Side-chain replacements in a nanobody against a phage tail assembly chaperone

The target is a phage tail assembly chaperone from Nitrosomonas, possibly a single domain of it: MFKIEQQKTVIWPVPVSIPRDGGRITRSTFDAEFELLPQNEFTAIYQQDGGNDEDLLRRVLVGWQGVADPDGDPFDYSEERRELLIGIPYVRTALVSAYLDCSFGKAAARKN

The starting nanobody, numbered sequentially along its chain, is: EVQLVESGGGLVQAGGSLRLSCVASGISVRGRPMAWYRQPPGNERDWVATITSGAKYYADSVKGRFTVSRDNAKNTLYLQMNSLEPEDTATYYCWDIRSDIWGQGTLVTVSS

A model of the two together, with the target as the first chain:
């Protein structure tokens, strides 16, 4: 009997470029847990009316490690806190970039 | 009816540049999630770049060399490819994520 594996999650580094005064960039990294979607589920995110990058992240971002609030206390994953992170443009860009690289960019590594 | 037509491919020396075009009909490219993929000879399609209403995303292998953009007045998606390498040799496809429609592809050959 052939057994198809269940849907997987992966832990993937998210490099964030944080804008600072004077046009400087601070780089920081945290780990995100992503659910990897089949292509038909991925396209379905954008096929809904108003489907956007936040809707992608609401579907695929299911955990994280190494995030702190401004006081330095752990900012543990929750769906409410996910909404706060994805509302920050440079964090949202970093998360989507990491997901696309994790889900689609690995095809280049397979050539080796 | 949604149609995407790529053009601008050709033979170029390593280190050179090309700009690919993807002319859309049946949809407006404004704010629309669209992507570029490429298929190297004998290999699967690899993700290259994605543009959404809010941001542009690139595979690591092309980051800093390729730029995705659009011209809403011409209803056209572009891929500017600089510092081309032989590994960039592929058929390049434009993809409209919402309609799941692909163009026919345009061949880029990079000679050493």
């Amino acid at each position: 009997m052939f057994k198809i594996e269940q849907q997987k999650t992966v832990i993937w580094p998210v490099p964030v470029s944080i804008p600072r005064d004077g046009g400087r960039i601070t780089r920081s990294t945290f780990d995100a847990e992503f659910e990897l979607l089949p292509q038909n589920e991925f396209t379905a995110i954008y096929q809904q009316d108003g489907g956007n990058d936040e809707d992608l992240l609401r579907r695929v971002l299911v955990g994280w490690q190494g995030v702190a609030d401004p006081d330095g206390d752990p900012f543990d994953y929750s769906e409410e806190r996910r909404e706060l992170l994805i509302g920050i443009p440079y964090v949202r860009t970093a998360l989507v970039s990491a997901y696309l690289d994790c889900s689609f960019g690995k095809a280049a590594a397979r050539k080796n | 009816e949604v149609q995407l037509v790529e053009s601008g491919g050709g033979l170029v020396q390593a280190g050179g540049s090309l700009r690919l075009s993807c002319v859309a009909s049946g949809i407006s490219v404004r704010g629309r999630p669209m992507a570029w993929y490429r298929q190297p000879p004998g290999n699967e399609r690899d993700w290259v770049a994605t543009i959404t209403s809010g941001a542009k995303y690139y595979a690591d292998s092309v980051k800093g060399r390729f730029t995705v953009s659009r011209d809403n007045a011409k209803n056209t998606l572009y891929l500017q490819m600089n510092s081309l390498e032989p590994e960039d040799t592929a058929t390049y496809y434009c993809w409209d994520i919402r309609s799941d429609i692909w163009g026919q592809g345009t061949l880029v050959t990079v000679s050493s």

Nothing here is measured in a laboratory: every structure and every outcome is a computer prediction.

Problem: The first step gives the nanobody T50→D + D100→F, in CDR2 and CDR3 respectively. What happens to the interface?

Solution: The variant is predicted to bind worse than the starting design, which remains the parent sequence. Binder T50 rests against target L100, while binder D100 only grazes target Q39 and T43. The variant has no reliable placement. A charge beside leucine is plausibly costly, but the phenylalanine could also be responsible.

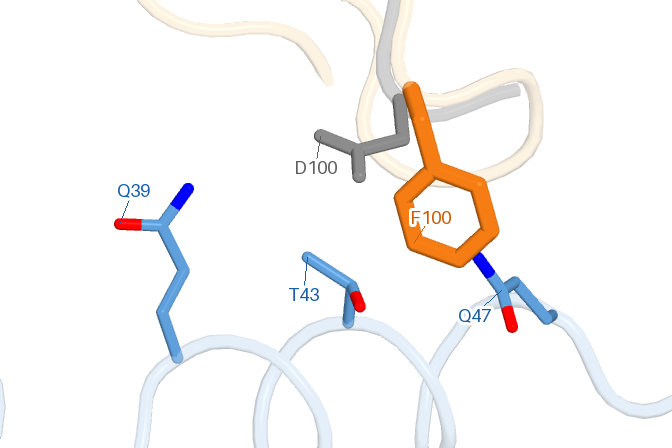
D100→F near target Q39, T43 and Q47, with the variant laid onto the parent's pose; old side chains are gray, new ones orange and target residues blue. Here and below, any dashes link polar atoms that lie close in one sampled model; some don't hold up in repeat predictions, and the text doesn't count them.

Problem: How does the nanobody fare with K56→L in CDR2 + D100→T in CDR3?

Solution: It is predicted to bind better, and both replacements enter the parent sequence. Binder T100 packs against target T43, which the aspartate hardly reached, while neither residue at 56 holds a steady contact. Binder D46 also gains a salt bridge to target K106, though binder W95 loses target F42. The small, uncharged threonine may suit this helix surface, but its effect is not isolated.

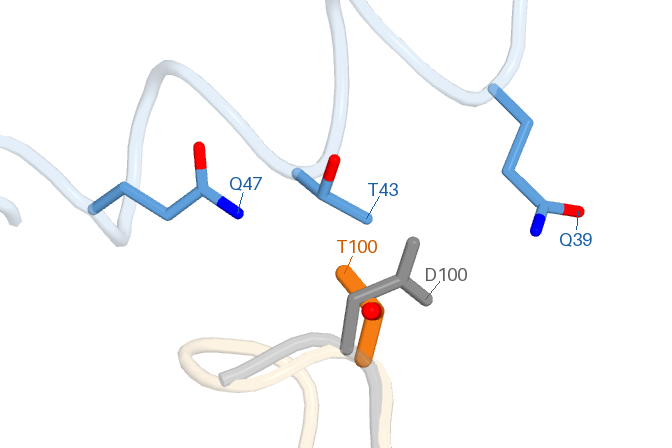
D100→T beside target Q39, T43 and Q47.

Problem: What does I97→V, which shortens a CDR3 side chain by one carbon, do?

Solution: This variant is predicted to bind far worse and is dropped. Binder I97 lies against F42, T43 and Y46 on a target helix, and with valine the model finds no dependable complex. The extra carbon probably helps fill this largely aromatic patch.

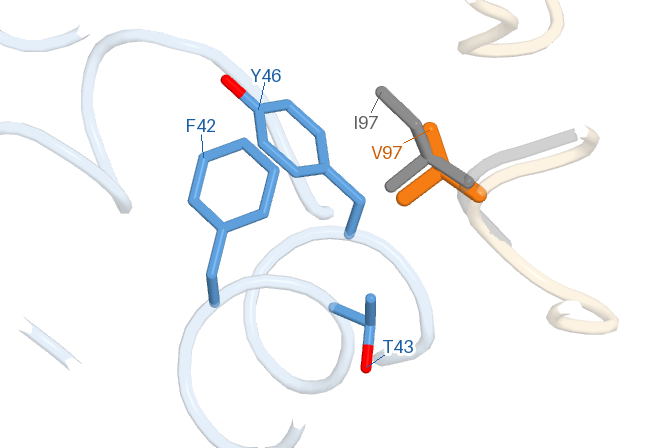
I97→V with target F42, T43 and Y46.

Problem: What follows from placing two rings in CDR2, with T50→W + T52→H?

Solution: The pair is predicted to bind far worse, so the parent sequence stays. Binder T50 touches target L100, and binder T52 packs against and hydrogen-bonds to target D53. The variant's position on the target is uncertain. Either ring may be too bulky for a space that holds a threonine.

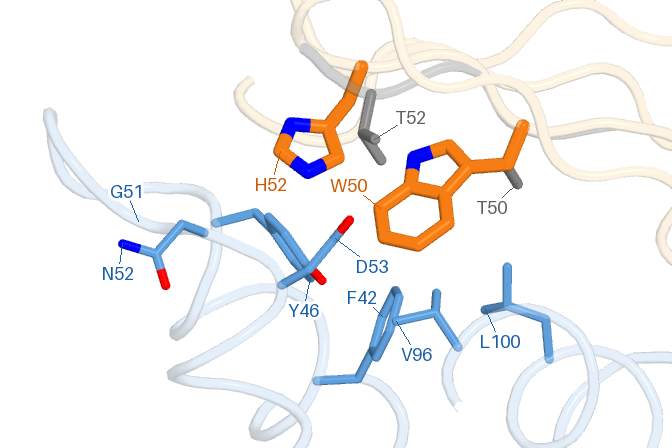
T50→W + T52→H among target residues including Y46, D53, V96 and L100.

Problem: Suppose CDR2 loses a tyrosine and CDR3 gains one, through Y57→G + I97→Y. What is the result?

Solution: Predicted binding is about the same, and the parent sequence is kept. Binder Y57 hydrogen-bonds to target D53 and covers T93, V96, S97 and L100, whereas glycine merely brushes target L100 and D101. Binder Y97 keeps only target F42. Elsewhere, binder T52 stops packing on target D53, the backbone of binder G54 gains hydrogen bonds to target D53 and T93, and binder D46 swaps target K106 for K111. Gains and losses may cancel.

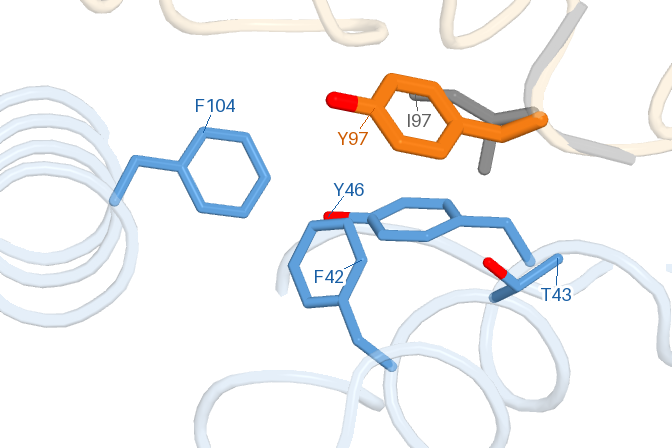
I97→Y near target F42, T43, Y46 and F104.

Problem: What if the same tyrosine comes with its CDR3 neighbour changed, as I97→Y + R98→I?

Solution: This combination is predicted to bind worse and is set aside. The nanobody shifts: its Y97 lies on target F42 and F104, its I98 on target F42 and T43, and both form backbone hydrogen bonds with target Q39. Binder R98's hydrogen bonds to target Y46 and Q47 are gone, as is the packing of binder W47 and T50 around target L100. A new salt bridge from binder D60 to target R27 apparently does not compensate.

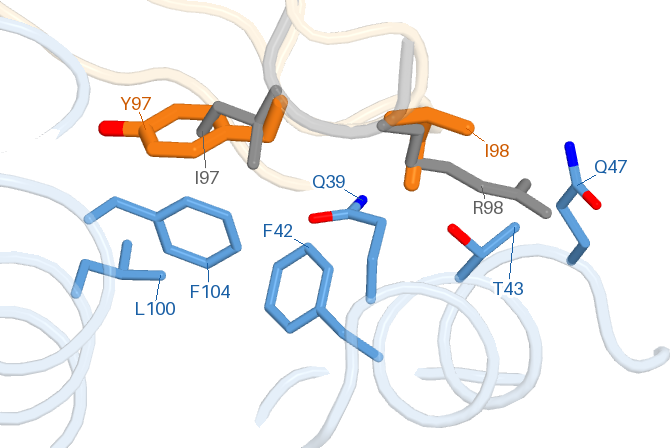
I97→Y + R98→I near target Q39, F42, T43 and F104, with the parent laid onto the new pose.

Problem: How does P33→L in CDR1 + T50→A in CDR2 compare with the parent sequence?

Solution: It is predicted to bind far worse, and neither replacement is kept. Binder P33 sits against target Y46 and binder T50 against target L100, but the variant settles into no trustworthy arrangement. Leucine gives up proline's rigidity and alanine offers less surface, so either could loosen the fit.

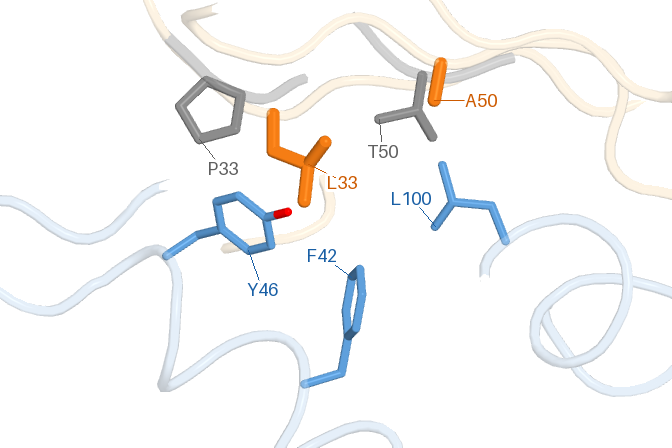
P33→L + T50→A with target F42, Y46 and L100.

Problem: What does the hydrophobic replacement T50→I do alone in CDR2?

Solution: The nanobody is predicted to bind worse, so threonine stays. Binder I50 retains target L100 and adds F104, but the pose moves and binder D46 loses its salt bridge to target K106. The larger side chain may gain its local contact at the expense of the overall fit.

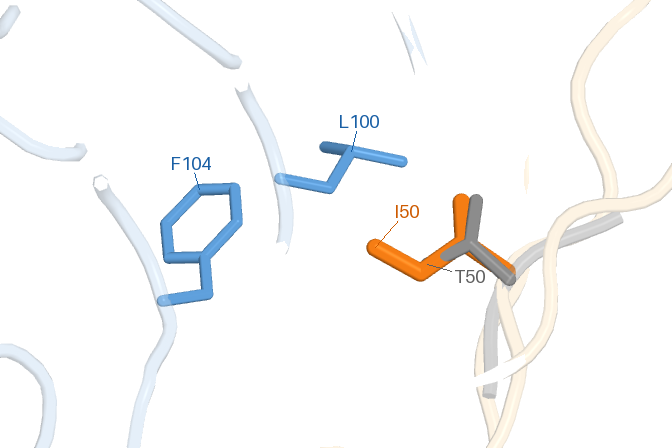
T50→I beside target L100 and F104.

Problem: The next step combines A59→E in CDR2 + W95→Y in CDR3. How does it turn out?

Solution: The variant is predicted to bind far worse and is discarded. Binder A59 lies at the edge of target D101, and binder W95 packs against target Q39 and T43. No clear binding mode remains. Glutamate may repel the target's aspartate, and tyrosine may cover less of the helix than tryptophan.

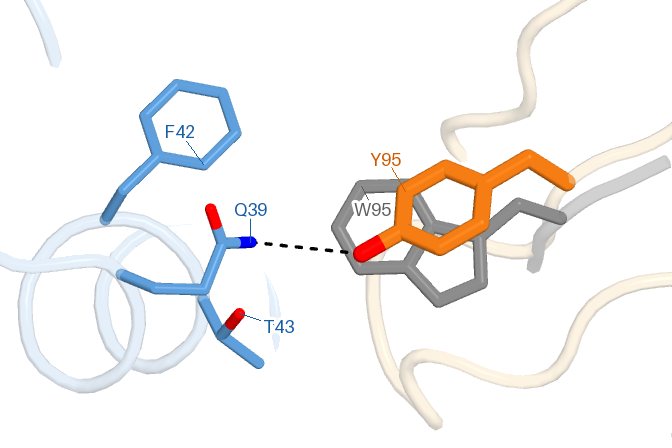
W95→Y with target Q39, F42 and T43.

Problem: What comes of P33→L + R98→I, in CDR1 and CDR3?

Solution: Together they are predicted to bind far worse, leaving the parent sequence unchanged. Binder P33 and R98 both touch target Y46, and the arginine also hydrogen-bonds to that residue's backbone. The variant cannot be placed with confidence, perhaps because two supports for one tyrosine change at once.

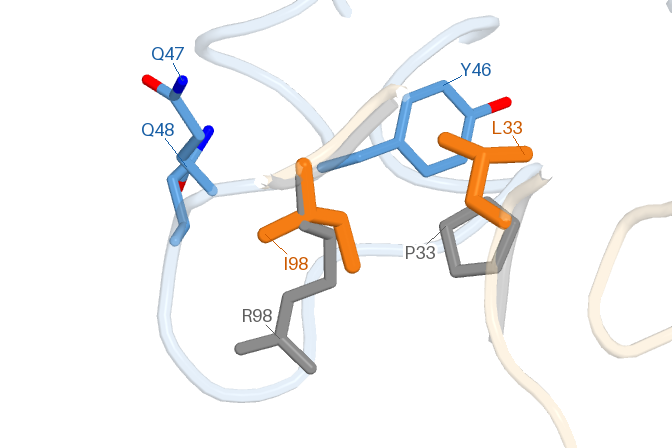
P33→L + R98→I near target Y46, Q47 and Q48, with the variant laid onto the parent's pose.

Problem: And what of T52→S in CDR2 + R98→Y in CDR3?

Solution: This pair is predicted to bind far worse and is not retained. Binder T52 holds target D53 and binder R98 holds target Y46 and Q47, while the variant yields no reliable complex. Serine keeps a hydroxyl but loses a methyl group, and tyrosine exchanges a flexible, charged chain for a stiff ring. Either could matter.

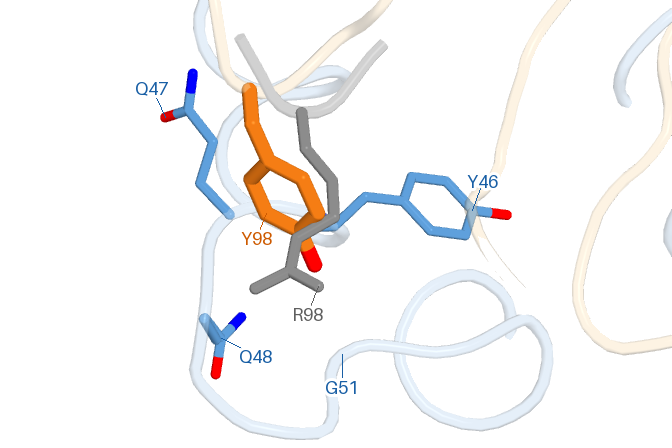
R98→Y near target Y46, Q47 and Q48, with the variant laid onto the parent's pose.

Problem: How does the nanobody respond to Y57→V in CDR2 + R98→K in CDR3?

Solution: It is predicted to bind better and becomes the parent sequence. Binder V57 keeps target S97 and L100 but gives up D53, T93 and V96. Binder K98 packs along target Y46 and Q47, keeping the backbone hydrogen bond to Q47 but not arginine's bond to Y46. Binder S53 now hydrogen-bonds to target D53, and the backbone of binder G54 to target D53 and T93, although binder D46 loses target K106 and binder W47 loses target L100. The G54 bonds also appear with glycine at 57, suggesting that a smaller residue lets CDR2 settle closer. Neither replacement can be credited alone.

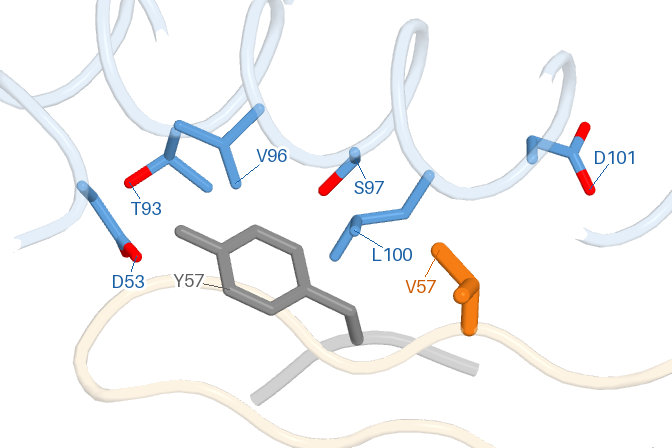
Y57→V with target D53, T93, V96, S97, L100 and D101.

Problem: What happens when I97→L puts an isomer of isoleucine into CDR3?

Solution: The variant is predicted to bind far worse, so isoleucine remains. In this parent, binder I97 touches target F42 and T43, and leucine adds Y46. However, binder W95 loses target Q39 and binder T100 loses target T43. The different branching may displace these neighbours, though the contacts hardly explain so large a drop.

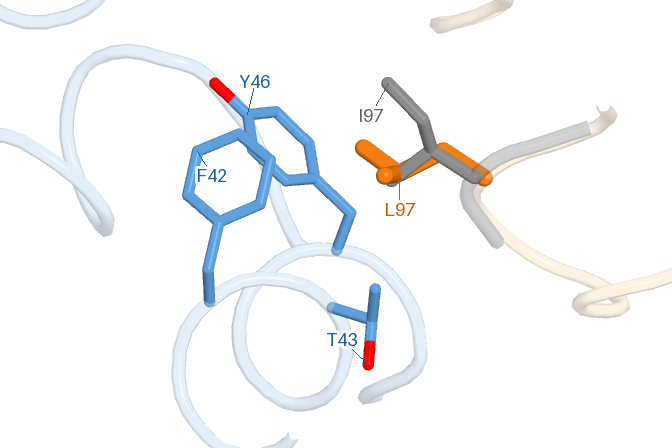
I97→L beside target F42, T43 and Y46.

Problem: What is the effect of enlarging adjacent CDR2 residues with A55→L + L56→F?

Solution: The nanobody is predicted to bind far worse, and both are rejected. Binder A55 fits against target V96 and S97, and binder L56 just reaches S97. The variant's docking is uncertain, possibly because the added bulk holds the loop away from the helix.

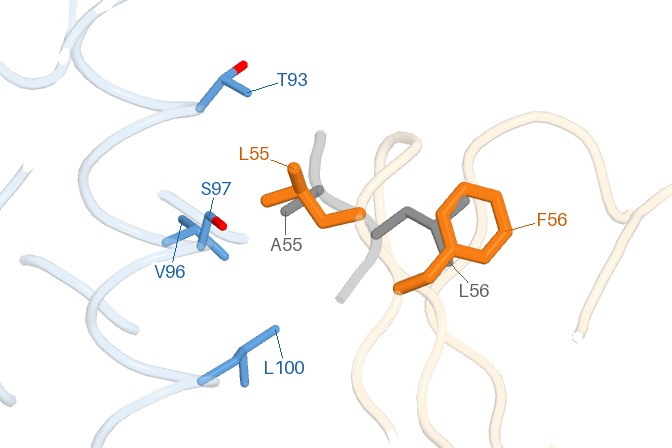
A55→L + L56→F near target T93, V96, S97 and L100.

Problem: How does A55→P in CDR2 + K98→Y in CDR3 perform?

Solution: It is predicted to bind far worse than the parent sequence, which stands. Binder A55 meets target V96 and S97 and binder K98 meets target Y46 and Q47, but the variant has no convincing pose. Proline may distort the loop, and tyrosine may not lie along the helix as lysine does.

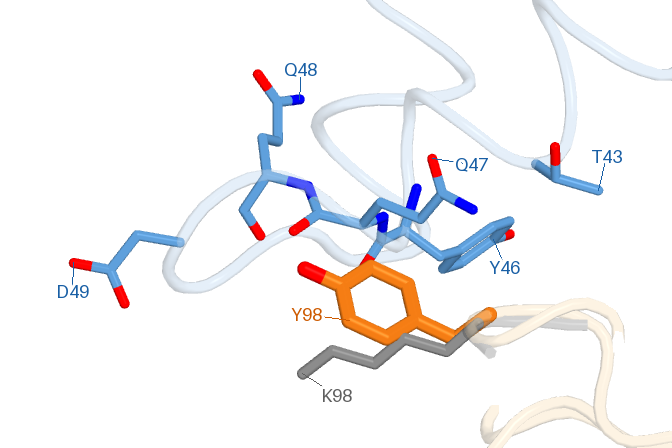
K98→Y near target T43, Y46, Q47 and D49, with the variant laid onto the parent's pose.

Problem: What does a positive charge in CDR3 do, introduced by I97→R?

Solution: This replacement is predicted to bind far worse and goes no further. Binder I97 packs on target F42 and T43, whereas the arginine variant has no dependable placement. These uncharged target residues probably offer too little in return for burying a charge.

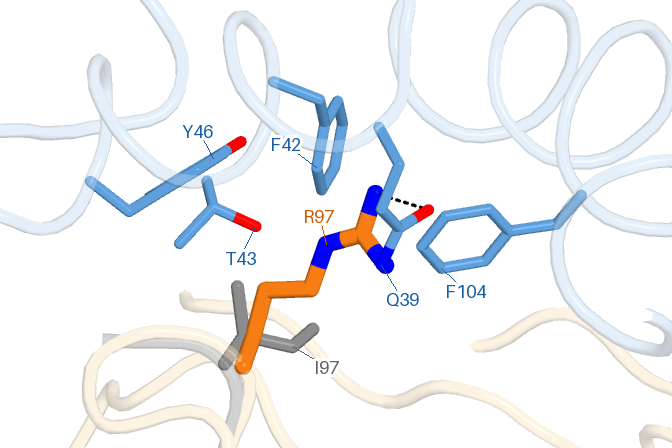
I97→R among target Q39, F42, T43, Y46 and F104.

Problem: What follows from T50→V in CDR2 + W95→L in CDR3?

Solution: The pair is predicted to bind far worse, and the parent sequence is unchanged. Binder V50 keeps target L100 and adds F104, as isoleucine does. Binder L95, however, makes no steady contact where tryptophan covers target Q39 and T43. Losing the broad ring is a plausible cause, though valine may contribute.

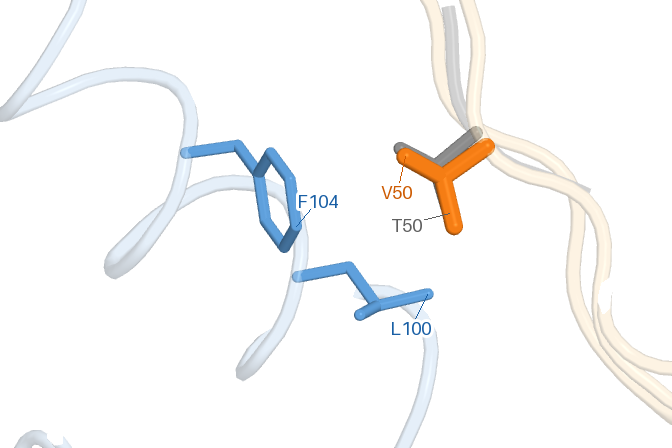
T50→V with target L100 and F104.

Problem: What happens when G54→D adds a negative charge to CDR2?

Solution: The variant is predicted to bind far better and becomes the parent sequence. Binder D54 preserves glycine's backbone hydrogen bonds to target D53 and T93, packs against target D53 and R92, and forms a salt bridge with R92. That pairing probably outweighs repulsion from the nearby target D53. As the only replacement in this step, it takes the credit.

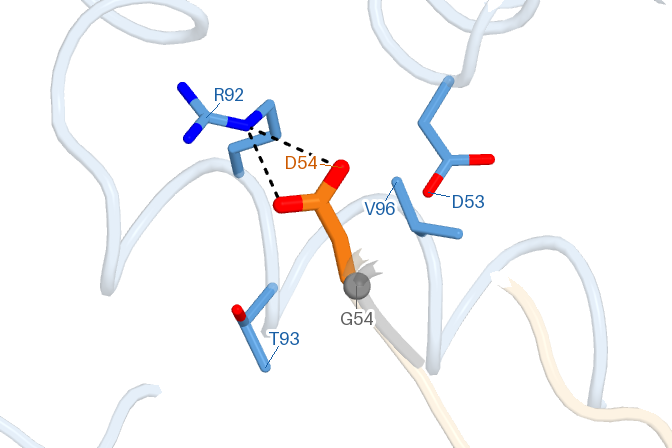
G54→D with target D53, R92, T93 and V96.

The best design overall carries G54→D + K56→L + Y57→V + R98→K + D100→T and is predicted to bind far better than the start, with a confidently modelled interface: EVQLVESGGGLVQAGGSLRLSCVASGISVRGRPMAWYRQPPGNERDWVATITSDALVYADSVKGRFTVSRDNAKNTLYLQMNSLEPEDTATYYCWDIKSTIWGQGTLVTVSS

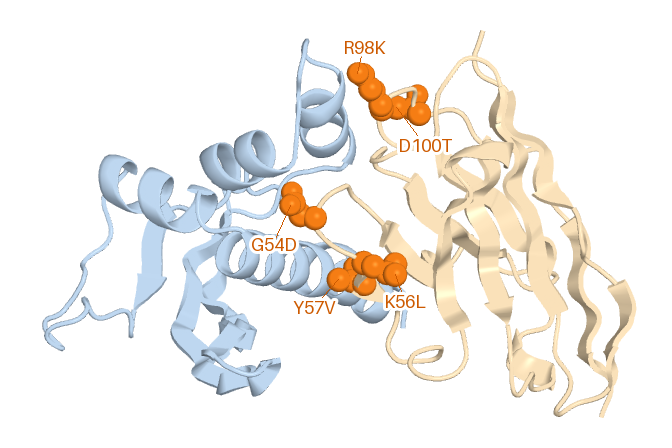
The final complex, with the target pale blue, the binder pale orange and the side chains that differ from the start as orange spheres.

Around target D53, R92 and T93, the predictions favor a polar CDR2: an aspartate at binder 54 to pair with R92, and hydroxyls at binder 52 and 53 to hydrogen-bond with D53. Along target V96, S97 and L100, they favor compact side chains, namely binder A55, V57 and T50. The binder's framework extends the interface, with W47 on target F104 and G105, and R45 and D46 engaging target K111.

On the target helix running from Q39 to Q47, they favor the broad ring of binder W95, the particular shape of I97, a small T100, proline at 33 against target Y46, and a long, flexible, basic residue at 98.

The predictions argue most directly against valine, leucine or arginine at binder 97 and isoleucine at 50. With less certainty, because these replacements come in pairs, they also discourage other changes at binder 50 and 52, bulk at 55 and 56, an acid at 59, leucine at 33, a smaller residue at 95, and isoleucine or tyrosine at 98. An extra hydrophobic contact is not favored when it comes at the cost of contacts elsewhere.